# Mutating a minibinder against a Heliomicrobium peptidase

The target was a peptidoglycan DD-metalloendopeptidase family protein from Heliomicrobium undosum, possibly a single domain of it.

Target sequence: MIKGTTGEPVTHWGSPGYVTKVDATVGLVAIYCSDINETIFYRHMNSIQSGIQQGSYVSHGQQIGTEGSKGNSSGTHLHCGVEWASKTSDASGSDSDFTSQNIYYAMQYFGY

Starting binder: QIFEILIKEYGAEPISVEEVREVLEDDEEILELLDKYDYNAFRLSKDGDSLIILILYDEKNNSYSMDFILIR

In silico complex, binder last:
Amino acid sequence: MIKGTTGEPVTHWGSPGYVTKVDATVGLVAIYCSDINETIFYRHMNSIQSGIQQGSYVSHGQQIGTEGSKGNSSGTHLHCGVEWASKTSDASGSDSDFTSQNIYYAMQYFGY
Amino acid sequence: QIFEILIKEYGAEPISVEEVREVLEDDEEILELLDKYDYNAFRLSKDGDSLIILILYDEKNNSYSMDFILIR
């Protein structure tokens, strides 16, 4: 049983990017960070910030929504995915550099 | 490389996919992905919270796909 996390702000922890998908019924926002050629998916949010729509520019640290349990989740938790360029373009870069940066960003955000 | 960072720098515990299924039994999207792909899984624990990290290596593109699930 998860308590006390519903409504917590979710901020974009990756490099600045552009929103590629919004699906409010499952609390989804996808942001393509073109400088590093990666897309970050934020899932299960109860709300999505006003003005976040396909094409919106999102800065690092900008709030994009709030934690929730929308979609196929019965508990409250934040689920973030990072997809390599193959989801938003066919270009690929050095996986070592991008992978290390994403681990660093994620650990900072999650507090480890 | 990424596994070494998680283990050595952050102290992440490698865990089996079966353990992940038990923890995430209420998240059908992740469970479906675990059935399709051979993920490597790690757990970090702090102050009663757990962070589950799922890593899929795409050999074709020499790249990783990562999922971060915070469990409180």

All structures and binding effects here were predicted by a model, and none was measured in an experiment.

## The binder's third strand

The first candidate had isoleucine in place of Phe68, whose ring lay against the target's Trp13, Ala106 and Phe110. It was predicted to bind about as well as the starting sequence, which remained the working design. Isoleucine lost Ala106 but kept the other contacts, including a backbone hydrogen bond to target Cys80, suggesting that a smaller hydrophobic group could serve here.

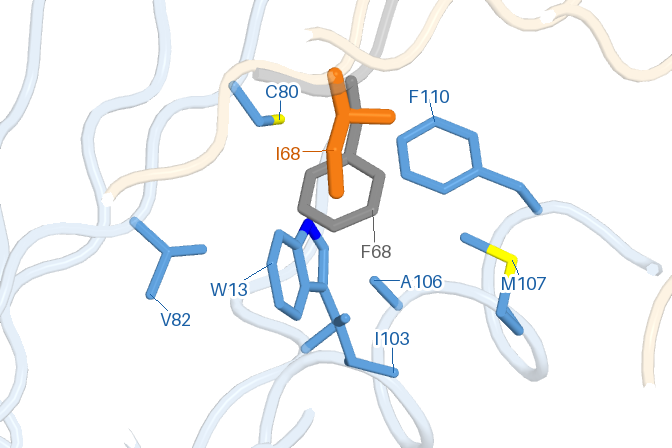
Isoleucine (new side chain, orange) in place of Phe68 (old, gray), with target residues in blue, including Trp13, Ala106 and Phe110. In every panel, a dashed line is a polar contact in that particular model; the text counts only contacts that most of the models share.

Next came threonine in place of Ser65, which only grazed the target's Val82 and Glu83. This candidate was expected to be a stronger binder and became the working design. Threonine packed against Glu83, and its extra methyl group and preference for strands may both have helped.

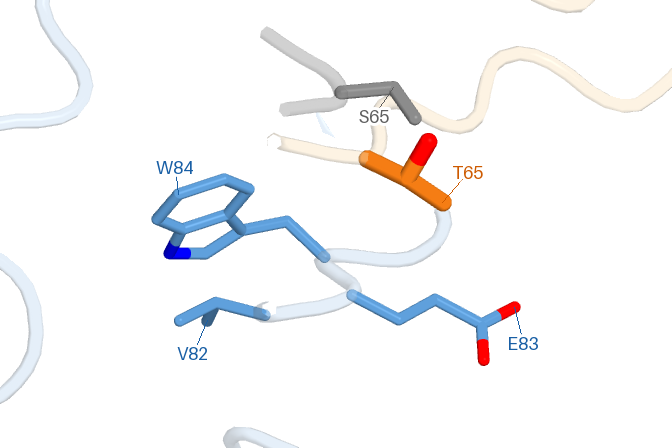
Threonine in place of Ser65, beside target Val82, Glu83 and Trp84.

Tyrosine in place of Ile71 altered a residue that brushed target His77. The model found binding about equally likely, so isoleucine stayed. The ring did rest on His77, but that contact apparently added little.

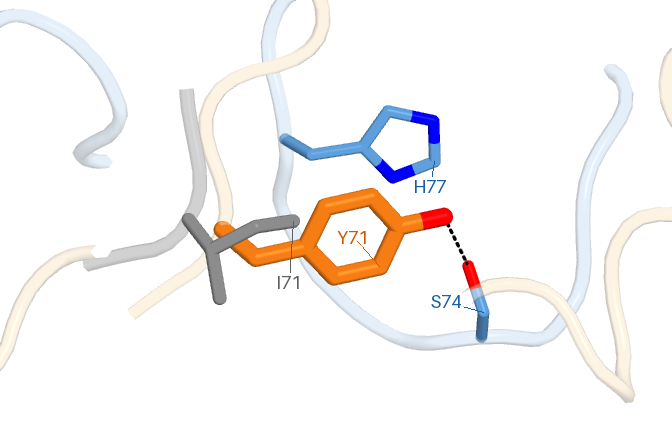
Tyrosine in place of Ile71, near target Ser74 and His77.

Another candidate carried histidine in place of Asp67, which packed against and hydrogen-bonded to target His79. It was predicted to bind better, and the mutation joined the working design. Histidine preserved both interactions and reached target Phe41, which the binder's Thr65 now touched too. A polar ring probably suited this spot by covering an aromatic surface while still satisfying His79.

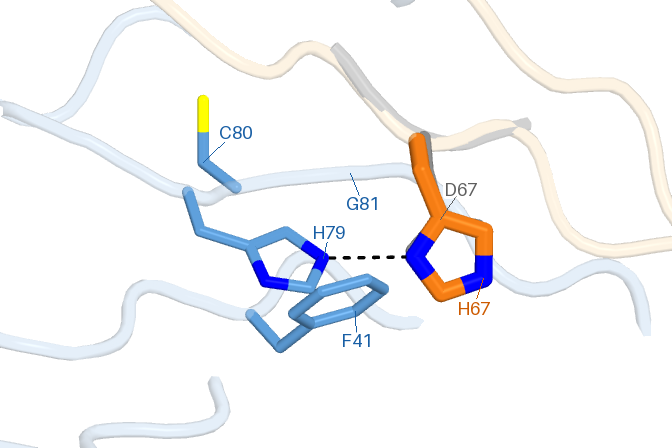
Histidine in place of Asp67, with target Phe41 and His79.

Methionine in place of Thr65, valine in place of Phe68 and serine in place of Leu70 were tested together. On the target, Thr65 had touched Phe41 and Glu83, Phe68 the patch around Trp13 and Phe110, and Leu70 Phe110 and the backbone of His77 and Leu78. The candidate was less likely to bind, by the model, and was dropped. The binder shifted, losing its contacts with Phe41, and valine packed only on Phe110. Reduced hydrophobic coverage was a plausible cause, though no single mutation could be blamed.

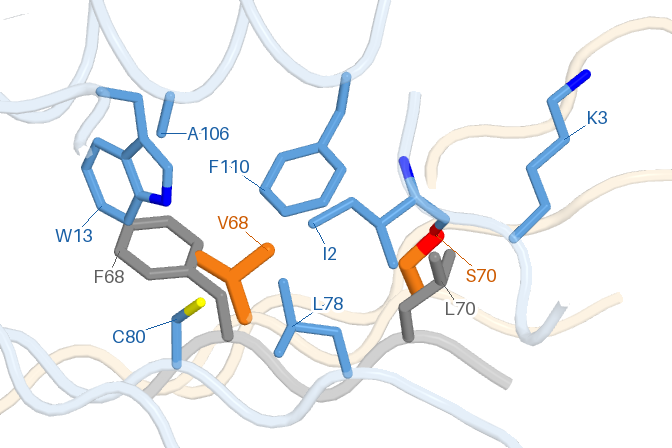
Valine in place of Phe68 and serine in place of Leu70, near target Trp13, Leu78 and Phe110.

Phenylalanine in place of Tyr64 removed the hydroxyl from a ring lying on the target's Trp84 and Phe98. Predicted binding hardly changed, and tyrosine was retained. The backbone hydrogen bond to Trp84 survived while the packing faded, so that packing may have mattered little.

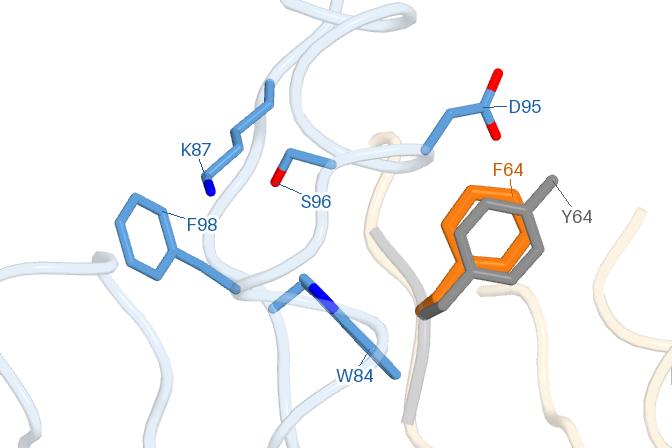
Phenylalanine in place of Tyr64, beside target Trp84 and Phe98.

## The first helix and the adjoining sheet

In the binder's first helix, methionine went in place of Ile2, which contacted the target's Phe98, Thr99 and Ile103. The result was expected to be a weaker binder and was set aside. Methionine lost Thr99, and the binder's Ile53 and Met66 came away from target Met107 and Trp84, respectively. The flexible side chain may have seated the helix less well than branched isoleucine.

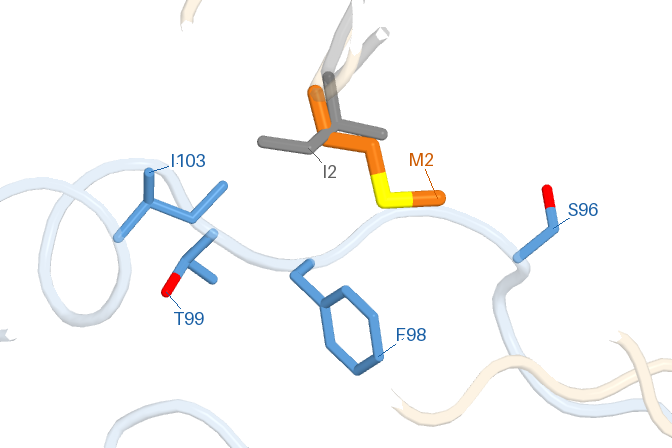
Methionine in place of Ile2, facing target Phe98, Thr99 and Ile103.

Further along that helix, one candidate had arginine in place of Tyr10, which rested on the target's Met107 and Tyr112. It was predicted to bind far worse and was discarded. Arginine touched Tyr104 and Met107 and hydrogen-bonded to the backbone of Tyr112, but no longer packed against that residue. A charged chain was probably a poor substitute for a ring on this largely nonpolar surface.

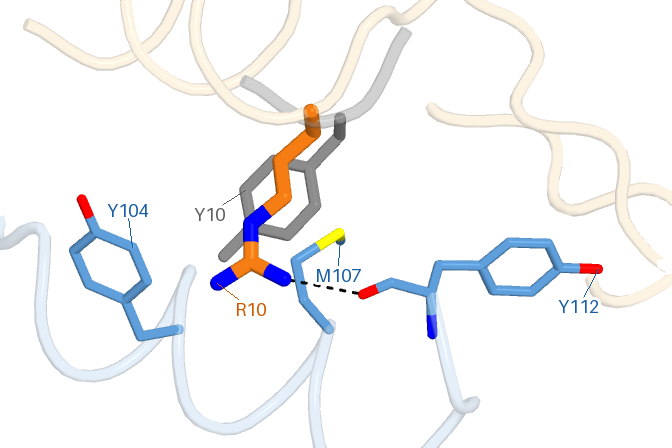
Arginine in place of Tyr10, with target Tyr104, Met107 and Tyr112.

Valine in place of Tyr10 put a small hydrophobic group at the same site, by target Met107 and Tyr112. By the model, this candidate was much less likely to bind, so tyrosine stayed. Valine reached only Met107, and the binder's Ile2 lost target Ile103. Hydrophobic character without sufficient reach seemed inadequate.

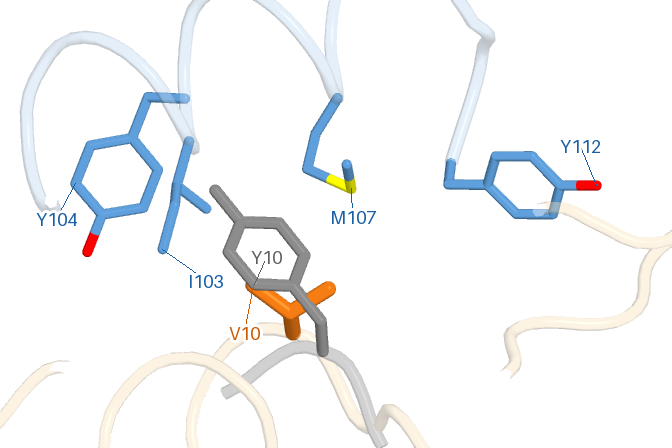
Valine in place of Tyr10, near target Met107 and Tyr112.

On the binder's first strand, glutamine was tried in place of Ser45, which scarcely met target Tyr112. The candidate was expected to be neither stronger nor weaker as a binder and was not adopted. Glutamine stayed just as peripheral, and new contacts from binder Arg72 to target Gly4 and Thr5 brought no evident benefit.

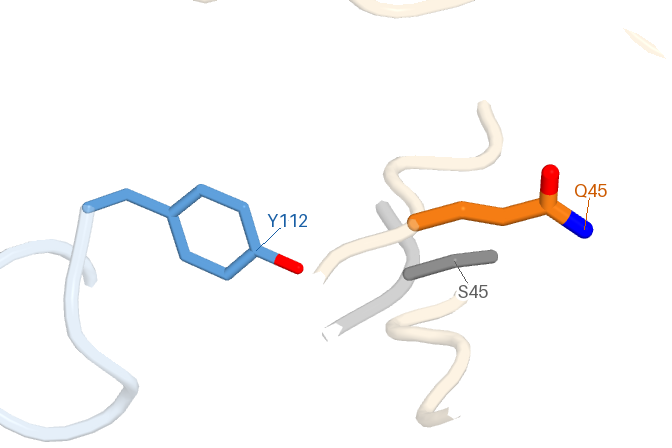
Glutamine in place of Ser45, near target Tyr112.

## The strand pairing and the patch around Met107

One candidate combined aspartate in place of Asn62, serine in place of Thr65 and leucine in place of His67. On the target, Asn62 had hydrogen-bonded to the Lys87 backbone, Thr65 had packed on Phe41 and Glu83, and His67 had engaged Phe41 and His79. Much worse binding was predicted, and the working design stood. The binder shifted, aspartate had no lasting contact, and the other new residues only skimmed the target. The loss fitted the earlier gains at positions 65 and 67, although each mutation's share was unknown.

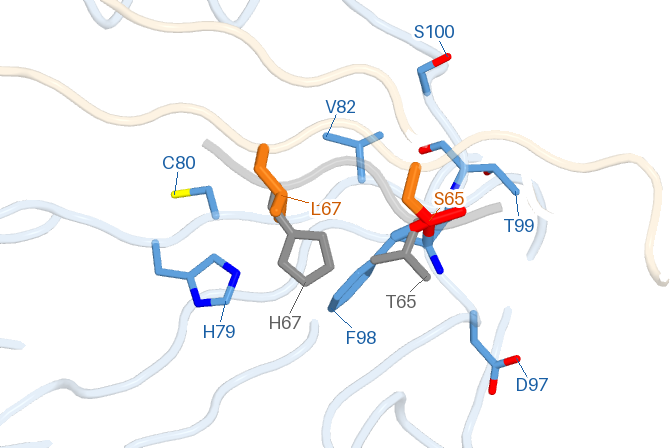
Serine in place of Thr65 and leucine in place of His67, near target His79, Val82 and Phe98.

Isoleucine in place of Tyr10 again replaced the ring that spanned target Met107 and Tyr112. This candidate was expected to be a far weaker binder and was rejected. Isoleucine packed on Met107 alone. Like arginine and valine, it gave up packing on Tyr112 and cost binder Ile53 its contact with Met107, suggesting that the aromatic ring held this patch together.

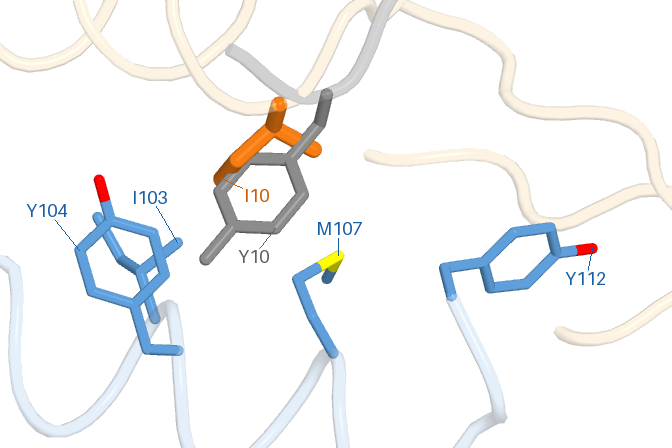
Isoleucine in place of Tyr10, beside target Met107 and Tyr112.

Tyrosine in place of Phe68 added a hydroxyl to the ring nestled among the target's Trp13, Cys80, Gly81, Ala106 and Phe110. The model made binding far less likely, and phenylalanine was kept. Tyrosine picked up Val82 and Met107, but the binder moved and its Thr65 left target Phe41. Since isoleucine had been tolerated, the likely problem was fitting a polar tip into a hydrophobic pocket.

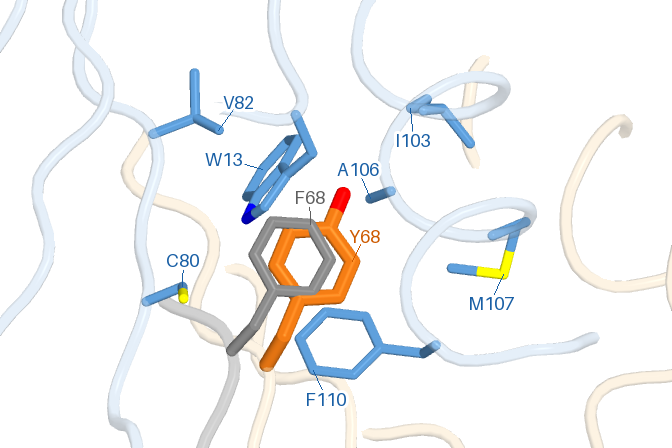
Tyrosine in place of Phe68, among target Trp13, Val82, Ala106, Met107 and Phe110.

## The edges and core of the binder's sheet

The next candidate had phenylalanine in place of Leu44, lysine in place of Asn62 and alanine in place of Ser63. Leu44 had packed on target Tyr112, Asn62 had bonded to the target's Lys87 backbone, and Ser63 had lightly touched target Trp84 and Ser86. The combination was predicted to bind worse and was not kept. Phenylalanine added Met107, but lysine merely approached target Asp90 and alanine made no stable contact. The lost hydrogen bond may have contributed, though it was not tested alone.

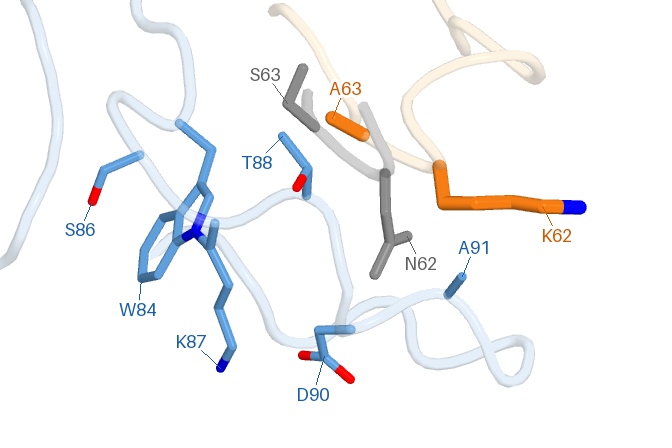
Lysine in place of Asn62 and alanine in place of Ser63, near target Trp84, Lys87 and Asp90.

Valine in place of Phe3, glycine in place of Leu44 and glutamate in place of Arg72 also came together. Phe3 had no persistent target contact, Leu44 lay on target Tyr112, and Arg72 touched target His77 and formed a salt bridge with target Glu67. This candidate was more likely to bind, by the model, and became the working design. Valine remained off the interface, glycine hardly met Tyr112, and glutamate traded the salt bridge for a backbone hydrogen bond with target Gly75. Binder Leu6 gained target Met107, while binder Lys46 moved from target Gly111 and Tyr112 to Tyr109 and Phe110. Repacking may have helped, but the contacts did not clearly explain the gain or single out a mutation.

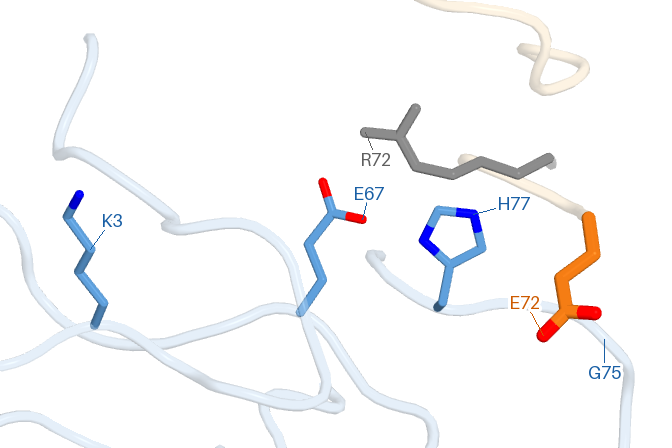
Glutamate in place of Arg72, near target Glu67, Gly75 and His77.

Glutamine was then put in place of Phe68, which packed on the target's Cys80, Ala106, Met107 and Phe110. The candidate was expected to be a much weaker binder and was abandoned. The model could not place it reliably, leaving its contacts unknown. As with tyrosine, a polar group probably suited this pocket poorly.

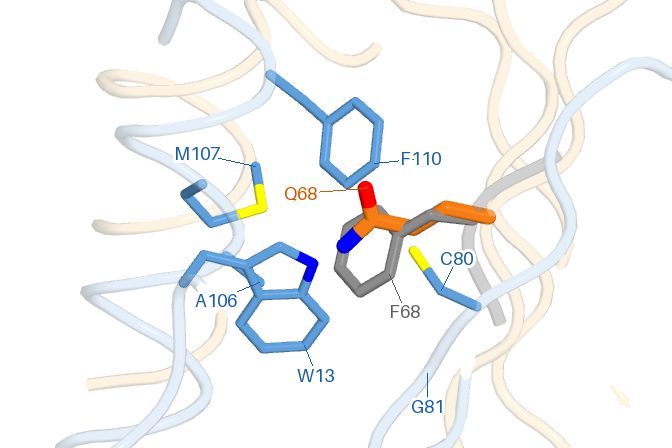
Glutamine in place of Phe68, overlaid on the earlier design's pose, with target Trp13, Cys80, Ala106, Met107 and Phe110.

## What the target wants from a binder

The best design carried Val3, Gly44, Thr65, His67 and Glu72. It was predicted to bind far better than the starting sequence, with a confidently modelled interface.

Final binder: QIVEILIKEYGAEPISVEEVREVLEDDEEILELLDKYDYNAFRGSKDGDSLIILILYDEKNNSYTMHFILIE

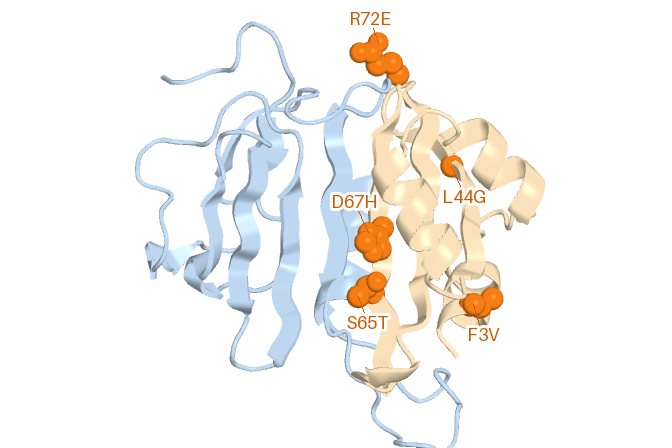
The whole final complex, with the target pale blue, the binder pale orange and side chains that differ from the start as orange spheres.

The predictions favored a binder strand paired with the target's, through backbone hydrogen bonds from Met66, Phe68 and Leu70 to target Val82, Cys80 and Leu78. Along it, they preferred threonine at 65 against target Glu83, histidine at 67 against target Phe41 and His79, and a wholly hydrophobic side chain at 68 by target Phe110. In the binder's first helix, they favored isoleucine at 2 against target Ile103 and tyrosine at 10 across target Met107 and Tyr112.

They argued against polar groups at binder position 68, methionine at 2, and arginine or short branched side chains at 10. Positions 45, 64 and 71 tolerated the substitutions tried, while Val3, Gly44 and Glu72 were supported only as a set.